A leucine midway along the C-terminal helix of a DUF3568 family protein from a Planctomycetota bacterium marked the site targeted here, its nonpolar side chain lying between an aspartate one turn back and a lysine next in the chain. The binder was a helical miniprotein of 66 residues. Nothing was measured: every structure was predicted, and every outcome was inferred from those models.

Target sequence: MKRLPKARLLSLLVCASLFACSNPQASEGVLVKTYGSVINAAPGTAWQATRTVFQELSGGQASFTSNPRLARMTYQGADVTVECVLHSSGGSVLRVSSQRQGQEARAVGDAVLLKIQSALLARR

Starting binder: GPEPEMSAEERYQFQMLLEMQALARRVIATARRDGDRELLAMAERMLAQVDSELYSFPAYRRRAAQ

This is the structural model for those sequences.
Amino acid sequence: MKRLPKARLLSLLVCASLFACSNPQASEGVLVKTYGSVINAAPGTAWQATRTVFQELSGGQASFTSNPRLARMTYQGADVTVECVLHSSGGSVLRVSSQRQGQEARAVGDAVLLKIQSALLARR
Amino acid sequence: GPEPEMSAEERYQFQMLLEMQALARRVIATARRDGDRELLAMAERMLAQVDSELYSFPAYRRRAAQ
């Protein structure tokens, strides 16, 4: 297998930026990584699916706010949050953070996203 | 008769399933590395369901043309 993007020469600038310039520095205190997932569902619909999943996975121990639309729980030992935001397309962005002991627990966050997408598909 | 390719609803479902497949595969890889057996089992179950549903789409079955 070989990393040979079609614009490898032109994208060396970008790839070098990611490898050479993307040196995440430990900030004071906690490293919190948040990532986004664009969802083809209106914010109200995506939020309902998010609430349903958080209630299910947390056994009713999730917390929610409505402004911003933020869900939070402990799941699999990780502090997981999802914020539901309007995307300019009319869909949604789910902004996910998932951390355990100050380190990213990406698999847990991705599992929560997977559950949310499954819930969205089931509502169709 | 001539079949319409995919309705808008079918395209939505197909794209969502492809995204779920990729996501499930990532969860599986990381959960194996981390020894997270509950997460692994959940992601494997969901991947199996997603794969089964994807095979219902002719566009997906055509991917076997390698």

In the starting model, the binder's first helix laid Q13, M16, L17, M20, L23, A24, V27 and T30 along the target helix from A107 to L121, passing over that leucine, L114. Binder R26 and E9 formed salt bridges with target D110 and R124, respectively, and binder Y12 hydrogen-bonded to the backbone of target N40. The binder's second helix contributed E38, L39, M42 and M46. This design served as the first running best.

The first variant combined T30→V in the first helix with M46→Q in the second, and it underperformed badly in silico. Binder T30 had rested on target A107, and M46 on target L114 and K115. The variant could not be placed reliably on the target, so there were no new contacts to explain the loss.

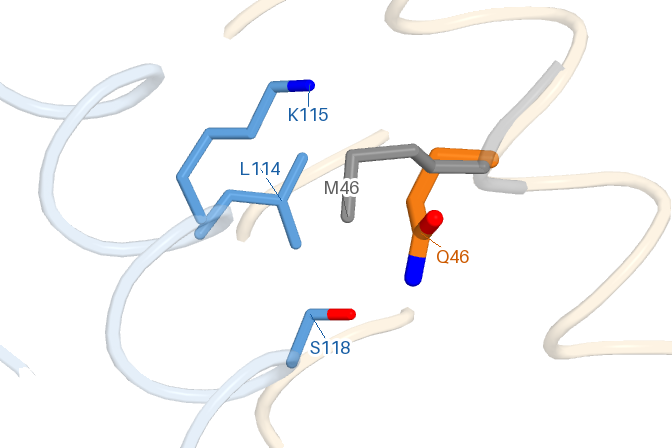
M46→Q overlaid on the earlier pose near target L114, K115 and S118, with the old side chain gray, the new one orange and target residues blue. Each close-up shows one of several predicted models, with close polar atoms joined by dashes; the text follows the consensus of the predictions, so the two can differ.

With A24→V in the first helix and D36→S in the connecting loop, predicted affinity was far lower. Valine still met target L114, and serine, like aspartate, only grazed target Q76. However, binder R26 lost its salt bridge to target D110, and binder V27 and M46 lost some packing. The branched valine may have crowded the interface.

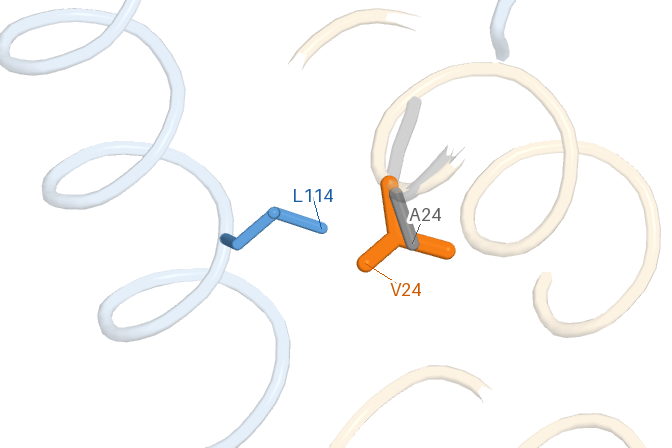
A24→V beside target L114, with the old binder overlaid on the new pose.

Two first-helix swaps, E19→Y and L23→Y, were predicted to be strongly deleterious. Y19 reached target S37, while Y23 kept the leucine's contacts with target L113 and L114 and hydrogen-bonded to D110. Yet the binder shifted, losing its hydrogen bond to target N40 and part of its hold on L121. A new salt bridge from binder E53 to target R124 apparently did not compensate.

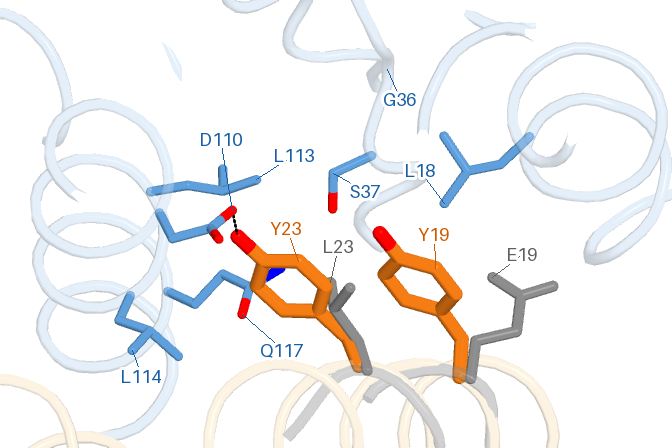
L23→Y and E19→Y in the new pose, with target S37, D110, L113, L114 and Q117.

M20→N and V27→Y, also in the first helix, were expected to reduce affinity sharply. Binder M20 had spanned target L114, Q117 and S118, and V27 had lain against target D110 and A111. No dependable binding mode emerged, although a short amide and a large ring plausibly fitted poorly in place of these nonpolar residues.

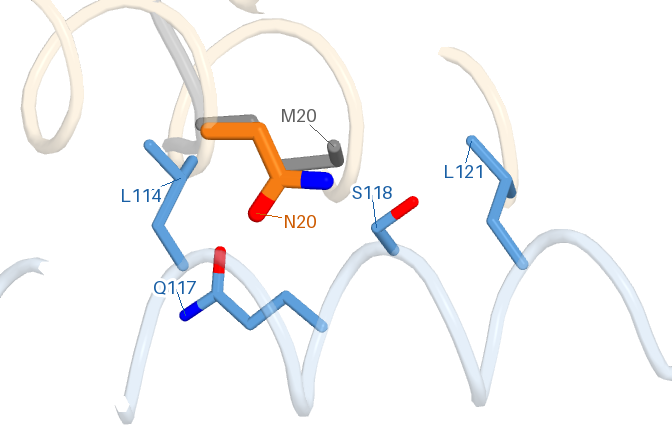
M20→N overlaid on the earlier pose, with target L114, Q117, S118 and L121.

The variant carrying M20→L and L23→F underperformed the running best by a wide margin in silico. Phenylalanine retained target D110, L113 and L114 as neighbours, but L20 kept only target Q117, and the binder moved, its Y12 exchanging target N40 for S89. Hydrophobicity alone seemed insufficient here; side-chain reach and shape probably mattered too.

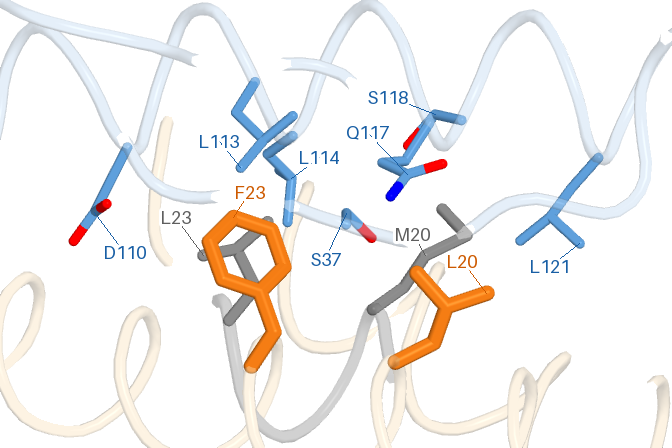
L23→F and M20→L among target D110, L113, L114, Q117 and S118.

Predicted affinity was lower with L17→F in the first helix and L39→K in the second. The leucines had covered target L121 and target A107 and V108, respectively. In a shifted pose, phenylalanine merely brushed target R124 and lysine target A111, which suggested that nonpolar packing had been given up at both ends of the site.

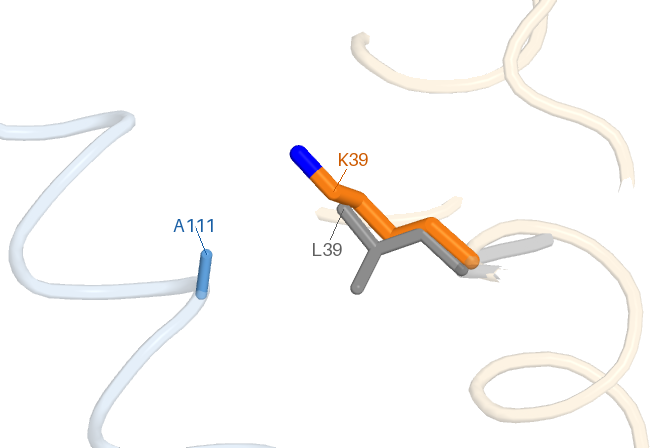
L39→K near target A111, with the old binder overlaid on the new pose.

Pairing L23→V with R26→D in the first helix was predicted to be highly deleterious. The shorter valine no longer reached target L113, and the salt bridge to target D110 disappeared, leaving binder D26 without a stable partner. Placing a carboxylate near another carboxylate was a likely penalty, though its share could not be separated.

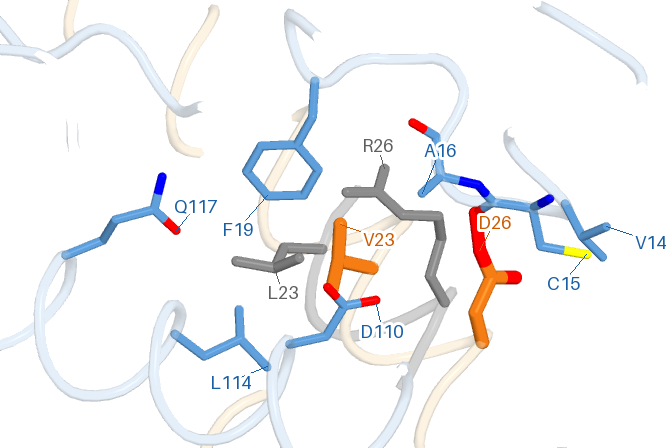
L23→V and R26→D with target residues including D110, L114 and Q117.

Q13→L and A31→L, near opposite ends of the first helix, gave a much lower predicted affinity. Binder residue 13 moved from target L121 to R124, while residue 31 had no lasting target contact in either form. The pose changed, separating binder L17, L39 and M42 from target L121, A107 and A111, respectively, so the added leucines apparently came at the expense of existing packing.

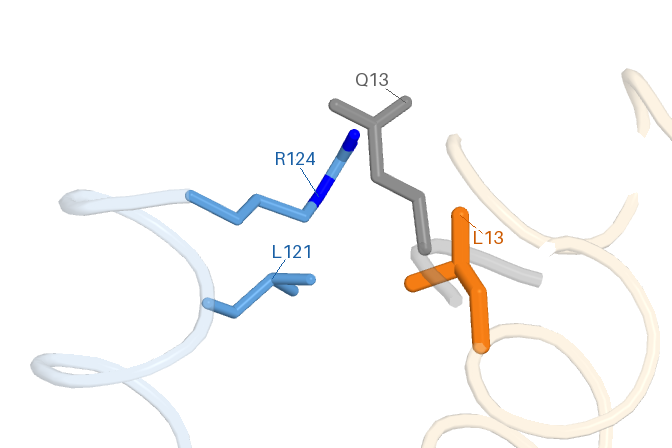
Q13→L with target L121 and R124.

In the second helix, E38→N with L39→Y underperformed severely in silico. The swaps replaced a glutamate hydrogen-bonded to target Q76 and a leucine seated on target A107 and V108. The resulting complex was too uncertain to show what either replacement did.

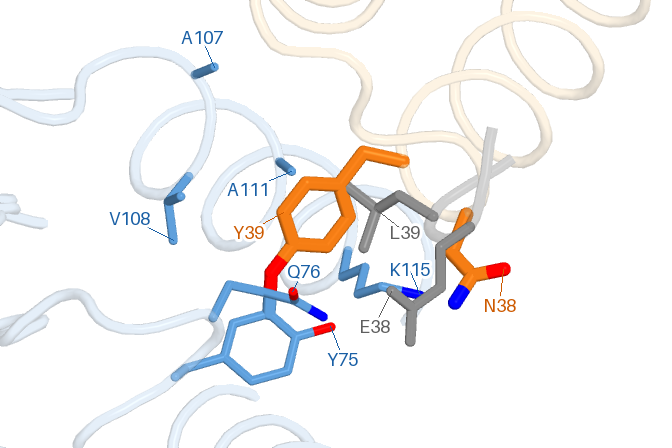
L39→Y and E38→N near target Y75, Q76, A107, V108 and A111.

The loop swap D36→F, together with L39→M, was expected to reduce affinity greatly. Binder residue 36 exchanged a glancing contact with target Q76 for one with R100. Methionine kept target A107 and V108 and added Q76 and A111, so the contacts did not account for the result.

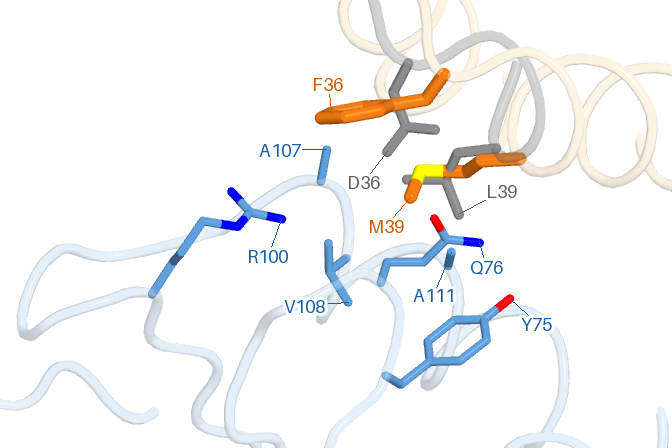
L39→M and D36→F with target Q76, R100, A107, V108 and A111.

For Y12→Q with E19→Y, both in the first helix, predicted affinity was far below that of the starting design, still the running best. Glutamine lost the tyrosine's hydrogen bond to target N40 and its packing on N40 and R124. Y19 again found target S37, but binder M20 came away from target L114, suggesting a disturbance that extended to the centre of the interface.

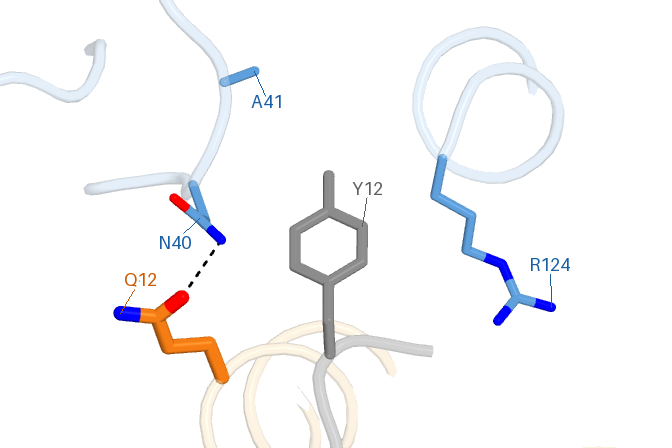
Y12→Q beside target N40, A41 and R124.

Y12→L in the first helix and M46→A in the second outperformed the running best in silico. Leucine gave up the hydrogen bond but lay against target V38 and N40, while alanine kept target L114 and released K115. The binder repositioned: its Q13 and M16 left target L121, the former bonding to target N40 and the latter meeting target I39. Smaller side chains may have let it settle toward the target strand. Both swaps were carried forward.

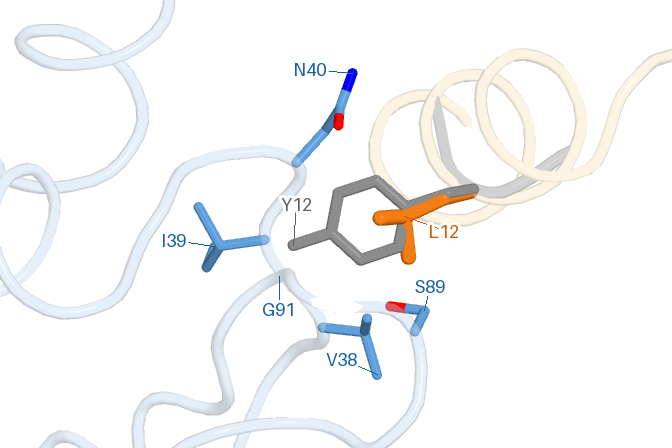
Y12→L in the new pose, with target V38, I39, N40, S89 and G91.

On this background, Q13→E in the first helix and Q49→R in the second were expected to enhance affinity. Glutamate preserved the hydrogen bond to target N40 and added a salt bridge to R124, which neutral glutamine could not form. Arginine still lay on target L121 and now also hydrogen-bonded to its backbone. Binder Q15 and M16 gained contact with target V38, although binder E53 left target L121. Either new polar interaction could have helped, and the variant became the running best.

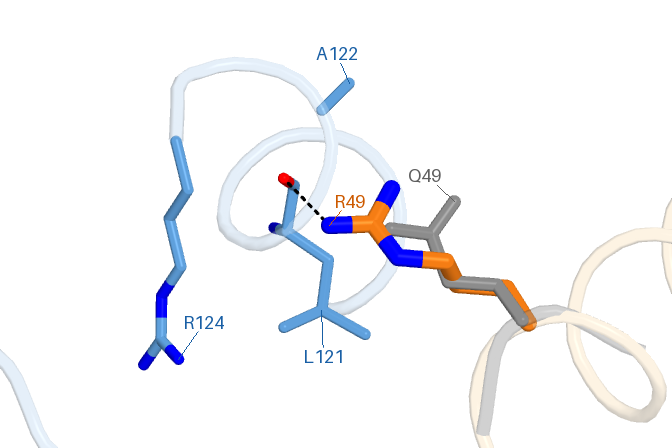
Q49→R with target L121, A122 and R124.

The first-helix pair L12→R and E19→T was predicted to be neutral. Arginine turned from target V38 and N40 to S89, and threonine lost the hydrogen bond that E19 made to the backbone of target V38 in the running best. Binder Q15 and M16 also left that valine, implying that these edge contacts were dispensable or offset. Neither swap was kept.

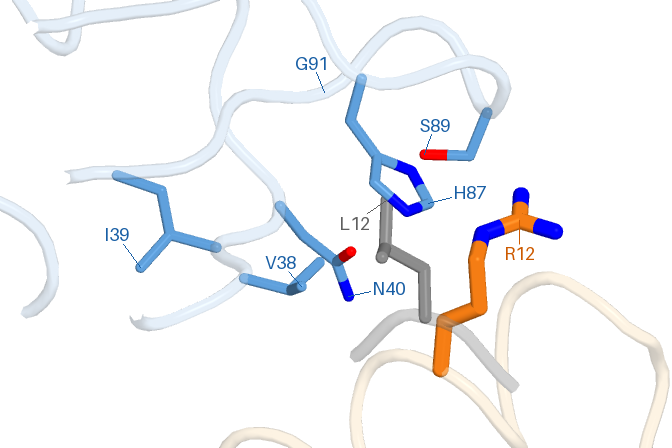
L12→R among target V38, N40, H87 and S89.

Predicted affinity was essentially unchanged by E9→R in the first helix and M42→I in the second. Binder residue 9 only skimmed target N40 with either charge. Isoleucine lost the methionine's packing on target L114 and scarcely reached K115, a loss that this pose appeared to tolerate. The running best stood.

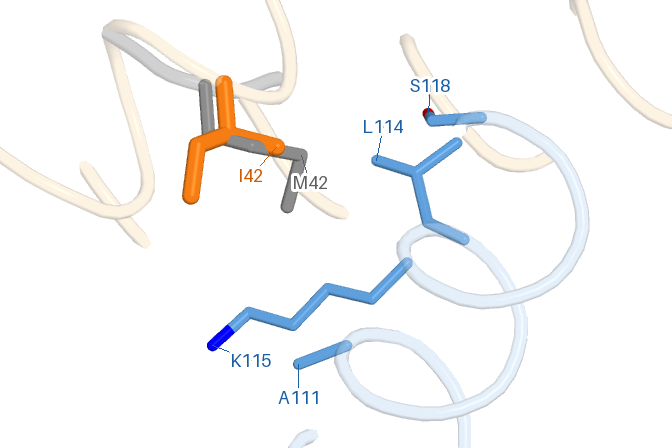
M42→I near target A111, L114, K115 and S118.

Two charge reversals in the first helix, E9→K and E19→K, performed on a par with the running best in silico and were not retained. K9 stayed at the fringe of target N40, while K19 lost the backbone bond to target V38. Some packing on target V38 and A107 also lapsed, again suggesting latitude at the margins.

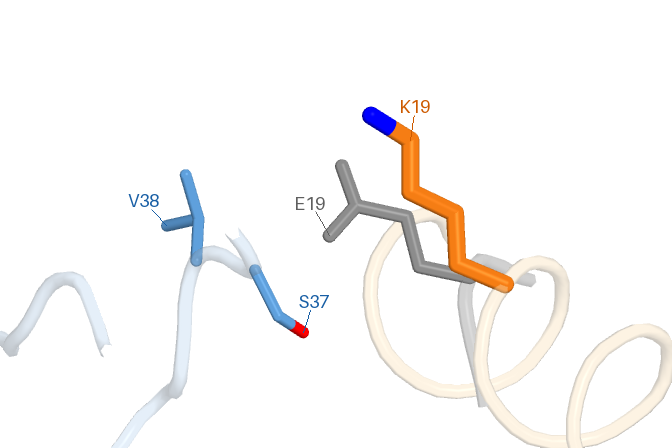
E19→K beside target S37 and V38.

E13→P with E19→Y was predicted to be deleterious. Proline removed the hydrogen bond to target N40 and the salt bridge to R124, and, lacking a backbone amide hydrogen, may have weakened the first helix. Tyrosine found no consistent partner in place of target V38, from which binder L12 and Q15 also withdrew. Binder E53 paired with target R124, apparently without making up the difference.

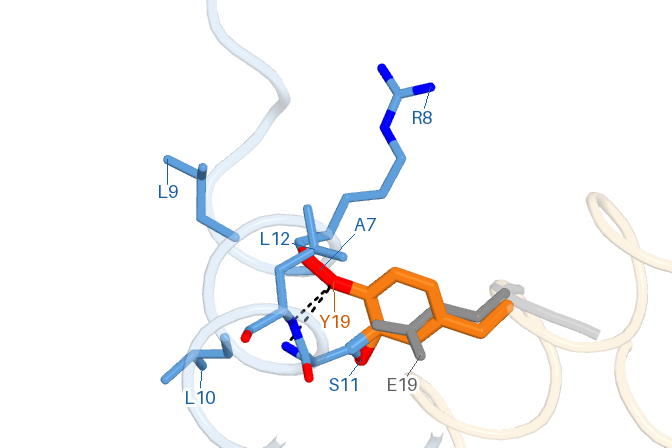
E19→Y with target residues A7 to L12, the old binder overlaid on the new pose.

The best design overall therefore carried Y12→L, Q13→E, M46→A and Q49→R. It far outperformed the starting binder in silico, and its interface was modelled with confidence.

Final binder: GPEPEMSAEERLEFQMLLEMQALARRVIATARRDGDRELLAMAERALARVDSELYSFPAYRRRAAQ

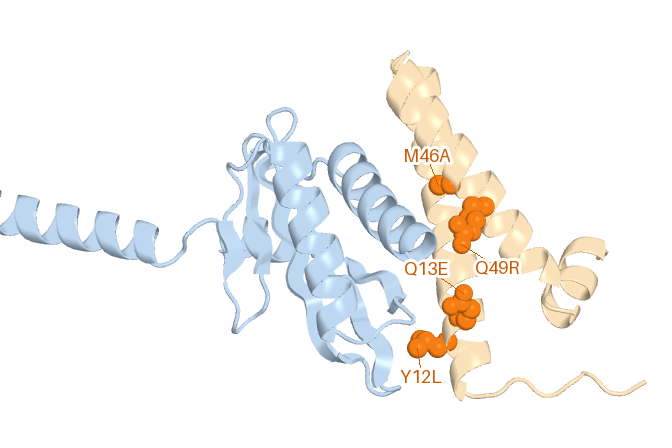
The final complex, with the target pale blue, the binder pale orange and the side chains changed from the start as orange spheres.

Taken together, the predictions favored a nonpolar core around target L114, built from a long, flexible methionine at binder position 20, leucine at 23, valine at 27 and alanines at 24 and 46, with L39 beside target A111. They favored complementary charges at either end, with binder R26 facing target D110 and binder E13 engaging target R124 and N40. Binder R49 supplied a long hydrogen-bond donor for the backbone of target L121, while binder L12 and M16 gave nonpolar cover to target V38 through N40. Binder positions 9, 12, 19 and 42 tolerated some substitution in the final pose.

The predictions disfavored variants with aromatic rings at binder positions 17, 19, 23, 27, 36 or 39, shorter side chains at 20 or 23, more bulk at 24, an acid at 26 or proline at 13, and no variant that replaced L39 matched its parent. Because every swap was tested with a partner, these preferences remained inferences about pairs rather than established effects of single residues.